Researcher: Which surface does this nanobody cover? Its target is subunit IIA of a PTS lactose/cellobiose transporter from Erysipelotrichaceae.

Target: MNLEHAQTAMKIILHAGDAREKTMEALKALEVFNIEEAKKLLEQANDDMIKAHQVQTDALQAESRGEDLEYSILFSHAQDTCMCASSELNVALHLVELFDVVDERFKKLENK

Starting nanobody: EVQLVESGGGLVQAGGSLRLSCVASGITSLSYFMAWYRQPPGNERDWVATITPFGTKYADSVKGRFTVSRDNAKNTLYLQMNSLEPEDTATYYCWDYDTGIWGQGTLVTVSS

Here is the predicted structure of the unmutated complex.
């Protein structure tokens, strides 16, 4: 078992998982129209995604040098985790913008 | 099918400027996370910059000289390179983190 390769894949999964957690917390903030907190959490999720992508790219460069990636099932899971986190972040960003508009329209009605 | 095509490389004198383009096809919009990498002759690919929904991150070696921008209407990512140095000589690649694909690369040669 190549422990270094497994640790690299786990780093990707952990960083992408952190992004997914913060994205879910941002959605919870949206449930109560806390738009500022949601944006702050999504920015933190974005930082986690940068870390995950950096580790992923470094691992792919090692493979192009002919280094053995014996744990391709684990790297496949790492790739899937990154794609899920990225997709969830992208959707959450659109939801924040939508809720921001909806919140502004409610504020206008309440000031009548 | 998603494809990335880089262009705009060439020979340039030290201190000069060059603008690279990366045109994406097979998608309706550019991914939110995209990057530029470069591969100097005889070396590994080095990270140059990553554009994210919350801004662009740059390698220390290019900060203040290189700027990434995107034109979503044209599905095009740009790299503006100013104050070029011989050390910037490399094949430049566009990278899409969501699809995991590279472009074919465009060669930049900076002569002293």
């Amino acid at each position: 078992m190549n422990l270094e390769h497994a640790q690299t894949a786990m780093k990707i999964i952990l960083h992408a998982g952190d992004a997914r957690e913060k994205t879910m917390e941002a959605l919870k903030a949206l449930e109560v129209f806390n738009i500022e907190e949601a944006k702050k959490l999504l920015e933190q999720a974005n930082d986690d995604m940068i870390k995950a992508h950096q580790v992923q790219t470094d691992a792919l460069q090692a493979e192009s040098r002919g280094e053995d990636l014996e744990y391709s099932i684990l790297f496949s899971h790492a790739q899937d985790t990154c794609m899920c986190a990225s997709s969830e972040l992208n959707v959450a960003l659109h939801l924040v913008e939508l809720f921001d508009v909806v919140d502004e329209r409610f504020k206008k009605l309440e000031n009548k | 099918e998603v494809q990335l095509v880089e262009s705009g490389g060439g020979l340039v004198q030290a201190g000069g400027s060059l603008r690279l383009s990366c045109v994406a096809s097979g998608i309706t919009s550019l991914s939110y996370f995209m990057a530029w990498y470069r591969q100097p002759p005889g070396n590994e690919r080095d990270w140059v910059a990553t554009i994210t929904p919350f801004g662009t991150k740059y390698a220390d070696s290019v900060k203040g000289r290189f700027t990434v921008s995107r034109d979503n209407a044209k599905n095009t990512l740009y790299l503006q390179m100013n104050s070029l140095e011989p050390e910037d000589t490399a094949t430049y690649y566009c990278w899409d983190y969501d699809t995991g694909i590279w472009g074919q690369g465009t060669l930049v040669t900076v002569s002293s």

Modeller: It covers a helical face mixing greasy residues, such as the target's I50, L60, L89 and L93, with polar ones, including N46, H53, T57 and N90. Numbering is sequential along each chain, not an antibody scheme. Every structure and change in binding described here is computed, not measured.

Researcher: Suppose we introduce Y97N in CDR3. What happens to binding?

Modeller: Predicted binding decreases. Y97 rests against the target's H53, whereas the asparagine candidate cannot be placed reliably. A small amide probably offers too little surface to replace the ring.

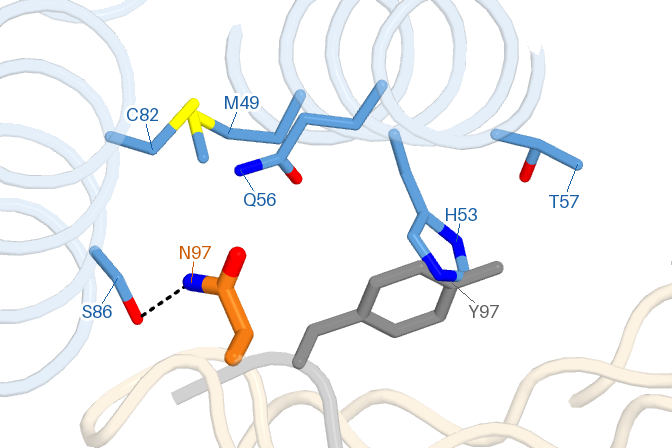
Y97N near target H53, with the old side chain gray, the new one orange and target residues blue. Dashes in these pictures mark polar contacts in a single prediction; the text counts only contacts that most of the models share.

Researcher: After F54H in CDR2, does binding go down?

Modeller: Yes, sharply in the prediction. F54 lies against the target's L42, E43, N46 and L93, and with histidine the binding position becomes uncertain. A polar ring seems a poor partner for those leucines.

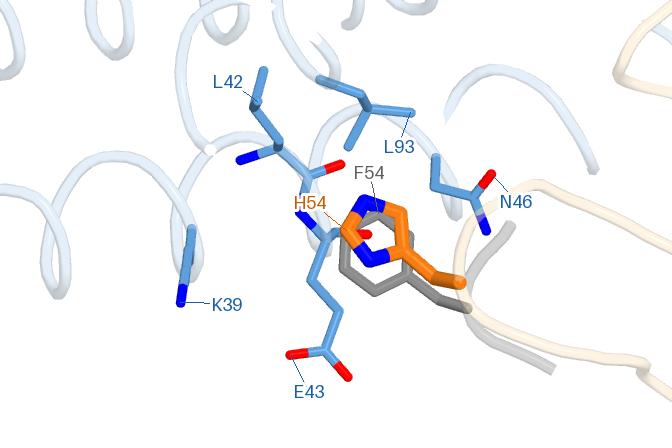
F54H near target L42, E43, N46 and L93.

Researcher: What impact do Y32L in CDR1 and T52L in CDR2 have together?

Modeller: Predicted binding strength falls steeply. Y32 touches the target's N90 and hydrogen-bonds to its H94, while T52 bonds to N46 and touches I50. Leucine can make neither bond, but without a dependable pose, neither replacement can be singled out.

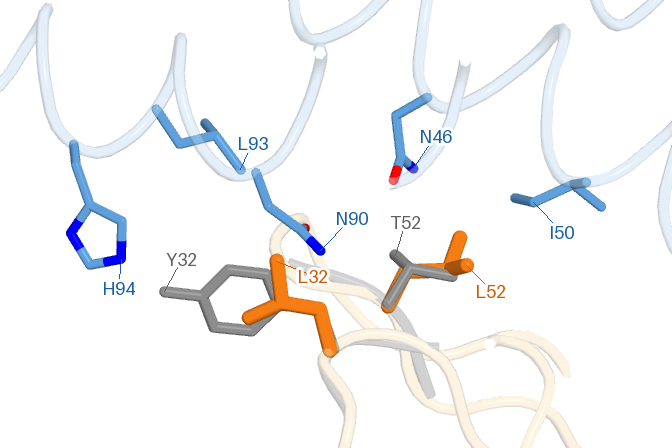
Y32L and T52L laid onto the earlier pose, near target N46, I50, N90 and H94.

Researcher: Does G100L in CDR3 leave binding unchanged?

Modeller: No, computed binding goes up. Glycine has no steady contact, while leucine reaches the target's L60, plausibly burying more greasy surface. The binder's Y32 and W95 also settle against target H94 and T57, respectively. This candidate becomes the running best.

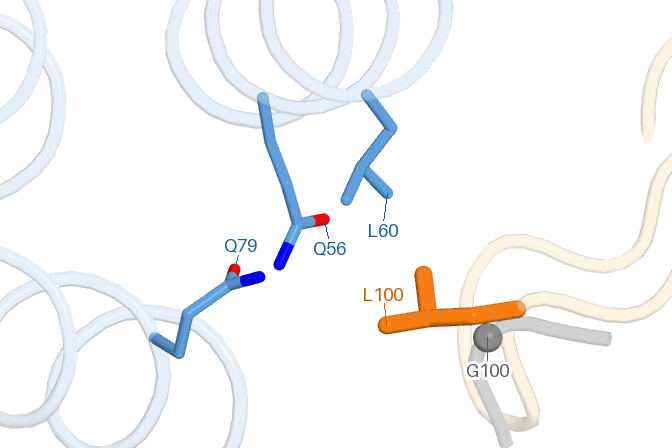
G100L near target Q56, L60 and Q79.

Researcher: True or false: the T52K candidate binds less tightly than the running best.

Modeller: True, it is predicted to bind far less tightly. Threonine fits against the target's N46 and I50, while lysine yields no trustworthy pose. A long, charged chain may not fit there, even with the target's acidic D47 nearby.

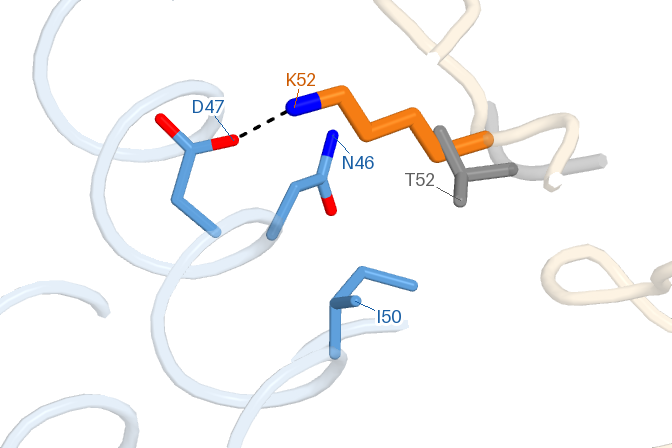
T52K near target N46, D47 and I50.

Researcher: What happens if we combine K57R in CDR2 with Y97F and L100R?

Modeller: Predicted binding stays put. R57 keeps the contact with target I50 and adds a salt bridge to D47, and F97 still meets target H53. R100 trades the target's L60 for contact with Q56 and a hydrogen bond to Q79. Gains and losses may cancel, and the running best stands.

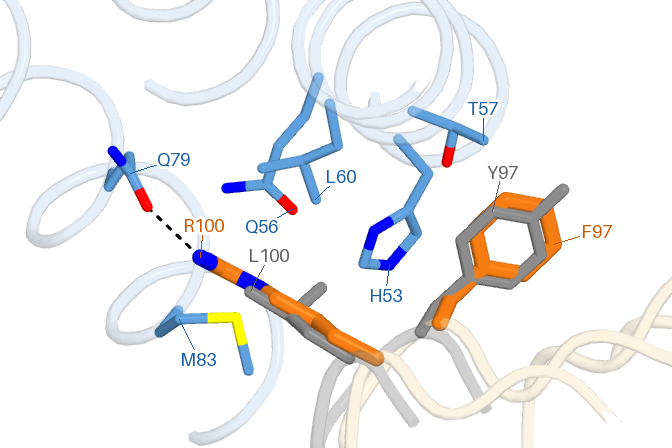
L100R and Y97F near target H53, Q56, L60 and Q79.

Researcher: With F33V in CDR1 plus T52S, does binding drop?

Modeller: Yes, it is expected to drop. F33 spans the target's N46, M49, H53 and L89, but V33 and S52 merely graze N46. The pose shifts, and binder W95 leaves target T57 and L60. Losing the broad ring is a plausible cause, though it is not isolated.

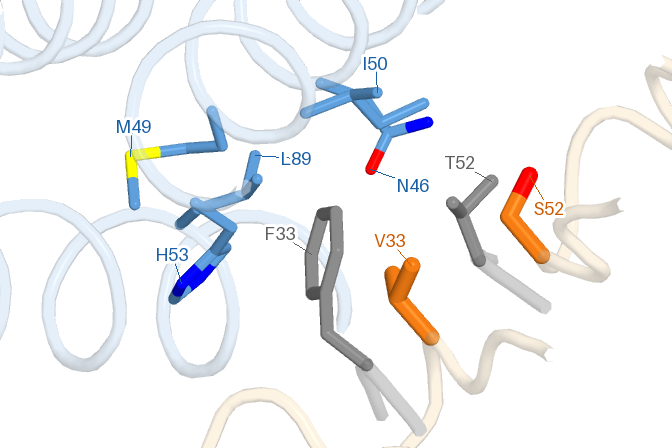
F33V and T52S near target N46, M49, I50, H53 and L89.

Researcher: How does Y32F affect binding strength?

Modeller: Computed strength is essentially unaffected. Without its hydroxyl, the ring loses the bond to target H94 and sits against S87 and N90. Binder Y97 and D98 gain backbone bonds to target Q79, while D98 loses its bond to S86. The running best keeps tyrosine.

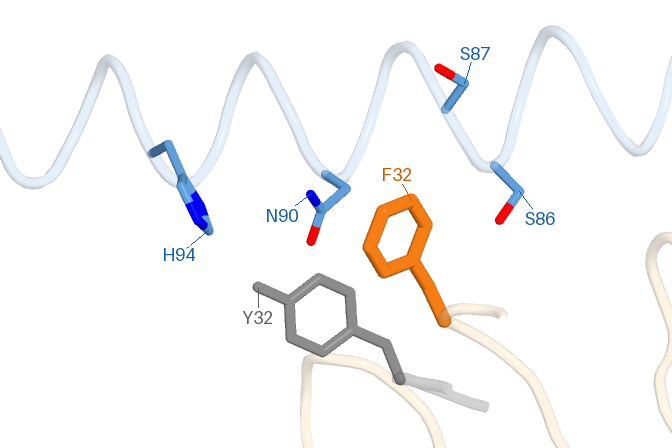
Y32F near target S86, S87, N90 and H94.

Researcher: Does Y32Q leave binding unchanged?

Modeller: Yes, roughly unchanged in the prediction. Glutamine replaces the tyrosine's contacts with one hydrogen bond to the target's N90. A ring therefore seems dispensable in this setting, but the replacement is not kept.

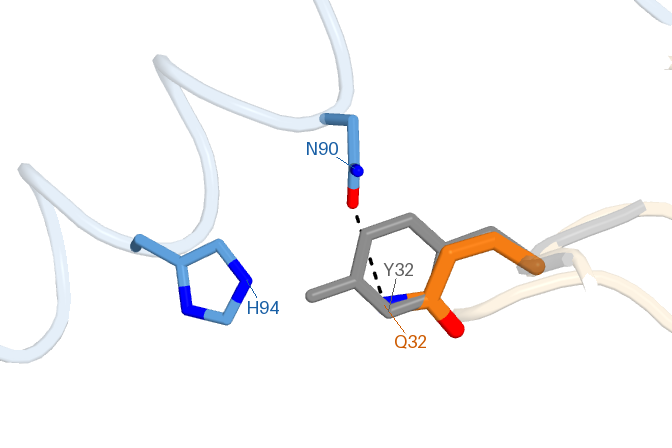
Y32Q near target N90 and H94.

Researcher: True or false: P53V in CDR2, with Y97S and D98Q in CDR3, loosens binding.

Modeller: True, modelled binding is weaker. Valine keeps proline's contact with target L93. In a shifted pose, S97 leaves target H53 to bond with S86 and N90, and Q98 loses the aspartate's bond to S86. The new polar contacts apparently fail to compensate.

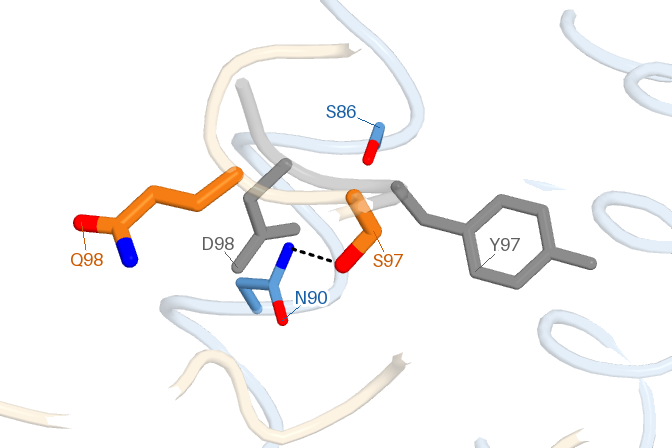
Y97S and D98Q near target S86 and N90, with the old binder laid onto the new pose.

Researcher: Suppose we introduce Y97H, D98G and L100W. What follows?

Modeller: Predicted binding decreases greatly. The original residues meet the target's H53, S86 and L60, respectively, and this candidate has no reliable placement. Glycine may loosen the loop and tryptophan may crowd it, but the contacts cannot settle that.

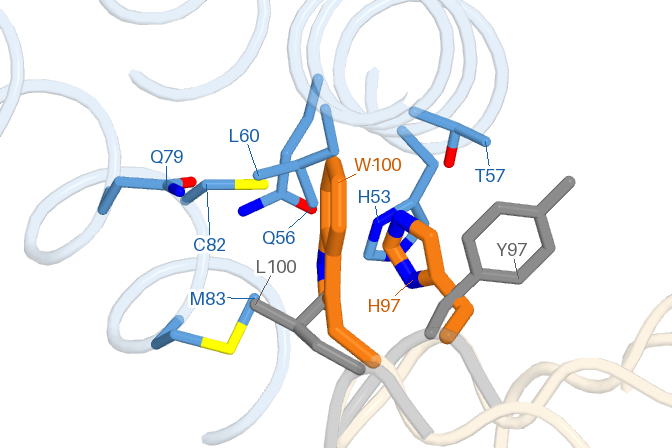
L100W and Y97H laid onto the earlier pose, near target H53, L60 and Q79.

Researcher: After F33Y and T52V, does binding go down?

Modeller: Yes, a long way in the prediction, and the pose is uncertain. Tyrosine adds a hydroxyl to a ring lying against target M49 and L89, while valine removes the hydroxyl available to target N46. Either could be costly.

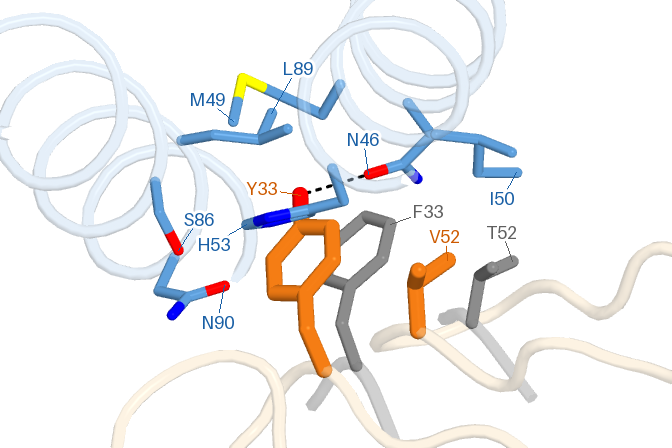
F33Y and T52V near target N46, M49, I50 and L89.

Researcher: What is the impact of T52S together with W95H in CDR3?

Modeller: Predicted binding strength increases. Serine retains the bond to target N46 and the contact with I50. Histidine keeps tryptophan's bond to target T57 but lets go of L60. Binder F33 and T50 now reach target I50, and Y97 reaches target Q54, so the smaller side chains may allow closer seating. Both carry forward in the running best, with neither credited alone.

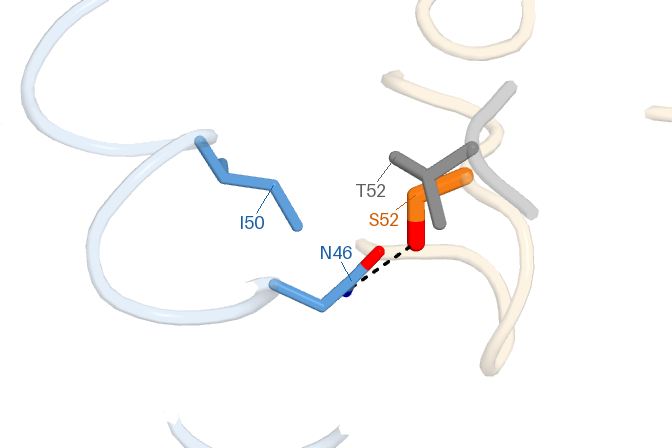
T52S near target N46 and I50.

Researcher: Does Y97D leave binding unchanged?

Modeller: No, computed binding goes down. Tyrosine now covers the target's H53, Q54 and T57, whereas aspartate holds only H53, adding a backbone bond. Binder H95 also loses target T57. As with asparagine, a short polar group seems to cover too little.

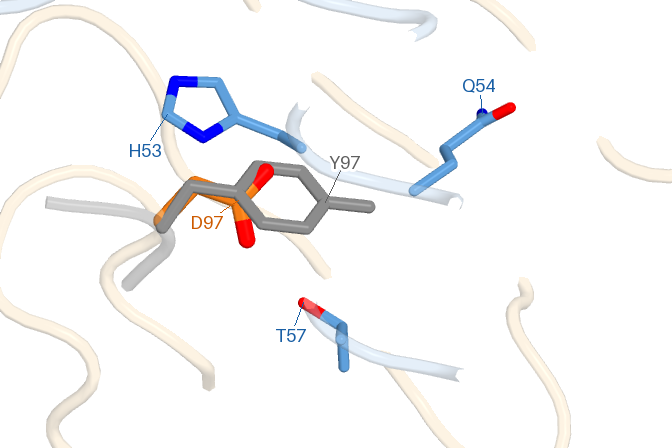
Y97D near target H53, Q54 and T57.

Researcher: True or false: Y32F on this running best makes it bind less tightly.

Modeller: False, predicted binding is roughly equal. Phenylalanine keeps the contacts with target N90 and L93 and touches H94 without bonding to it. That bond again looks expendable, and the running best stays as it is.

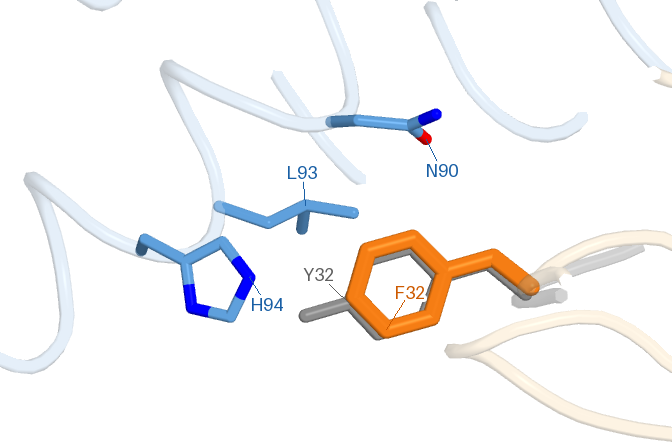
Y32F near target N90, L93 and H94.

Researcher: What happens with P53G and F54V?

Modeller: Modelled binding decreases sharply. Glycine only brushes the target's L93, and valine keeps E43, N46 and L93 but misses L42. Binder F33 and S52 lose target I50 as well. Shrinking both residues may leave CDR2 poorly supported.

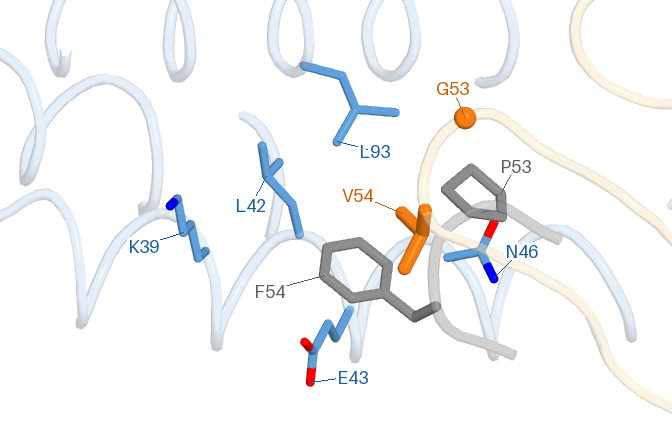
F54V and P53G near target L42, E43, N46 and L93.

Researcher: With Y32F, P53G and F54V together, does binding go down?

Modeller: No, it is predicted to go up instead. G53 still hardly reaches target L93, but F32 and V54 now both touch L89 and L93. Framework Y37 gains a hydrogen bond to target T57, although H95 loses its own, and the backbone of binder R45 bonds to target Q61.

Only Y32F separates this candidate from the previous one, so a replacement that is neutral alone matters here. Perhaps dropping the hydroxyl lets the ring settle onto the leucines beside the smaller CDR2 residues. All three enter the running best.

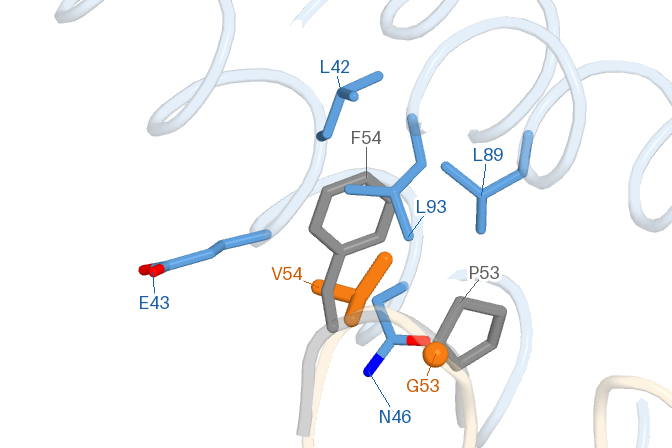
F54V and P53G near target E43, N46, L89 and L93, with the old binder laid onto the new pose.

Researcher: What do F33S, G53N and Y97H do to binding strength?

Modeller: Predicted strength drops heavily. Binder N53 bonds to target N90, and H97 to target H53. However, S33 only skims H53, giving up the ring's contacts with target N46, M49, S86 and L89. That lost coverage probably outweighs the new bonds.

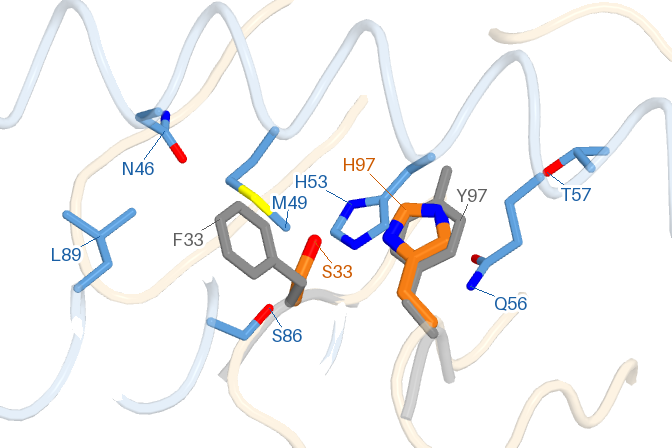
F33S and Y97H near target N46, M49, H53, S86 and L89.

Researcher: Do F33D, S52T and G53F leave binding unchanged?

Modeller: No, computed binding goes far down. T52 keeps the bond to target N46, and F53 reaches target L93 and H94, but binder F32 loses both leucines. D33 bonds to target H53 and S86 while abandoning M49 and L89. A charge beside that greasy patch, or crowding by F53, could be responsible.

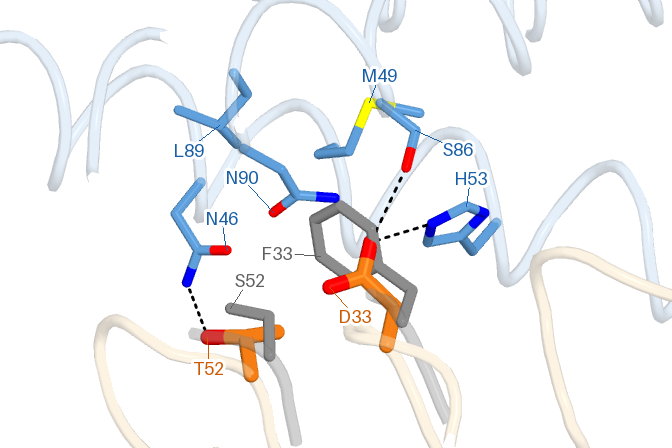
F33D and S52T near target N46, M49, H53, S86 and L89.

Researcher: Which candidate is best overall?

Modeller: The one carrying Y32F, T52S, P53G, F54V, W95H and G100L. It is predicted to bind far better than the start, with a confidently modelled interface.

Final nanobody: EVQLVESGGGLVQAGGSLRLSCVASGITSLSFFMAWYRQPPGNERDWVATISGVGTKYADSVKGRFTVSRDNAKNTLYLQMNSLEPEDTATYYCHDYDTLIWGQGTLVTVSS

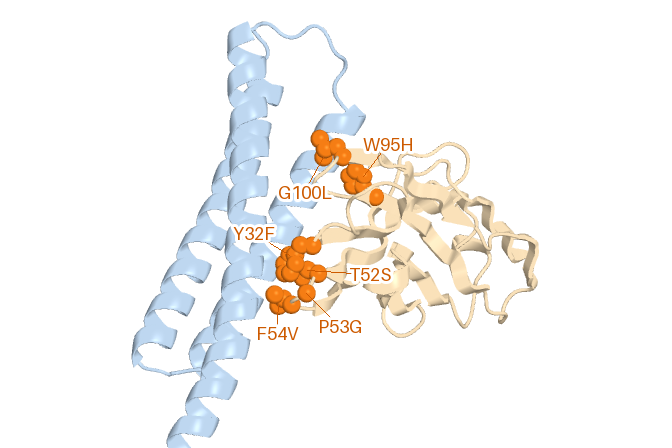
The final complex, with the target pale blue, the binder pale orange and side chains that differ from the start as orange spheres.

Researcher: What does this target want from a binder?

Modeller: The predictions favor phenylalanine at binder position 33, spread across target M49, H53 and L89, and tyrosine or perhaps phenylalanine at 97, against H53. Position 52 suits a small hydroxyl side chain that bonds to target N46, and leucine at 100 covers target L60. H95 is favored alongside S52. Around target L89 and L93, F32, G53 and V54 are favored as a set. Binder Y37 and R45 add hydrogen bonds to target T57 and Q61, and K57 pairs with target D47.

The predictions argue against short polar residues at 97, lysine at 52, histidine at 54, and shrinking 53 and 54 while 32 remains tyrosine. Every candidate that replaces F33 also fares worse, though always alongside other changes. On this face, extra hydrogen bonds seem a poor trade for broad, close contact.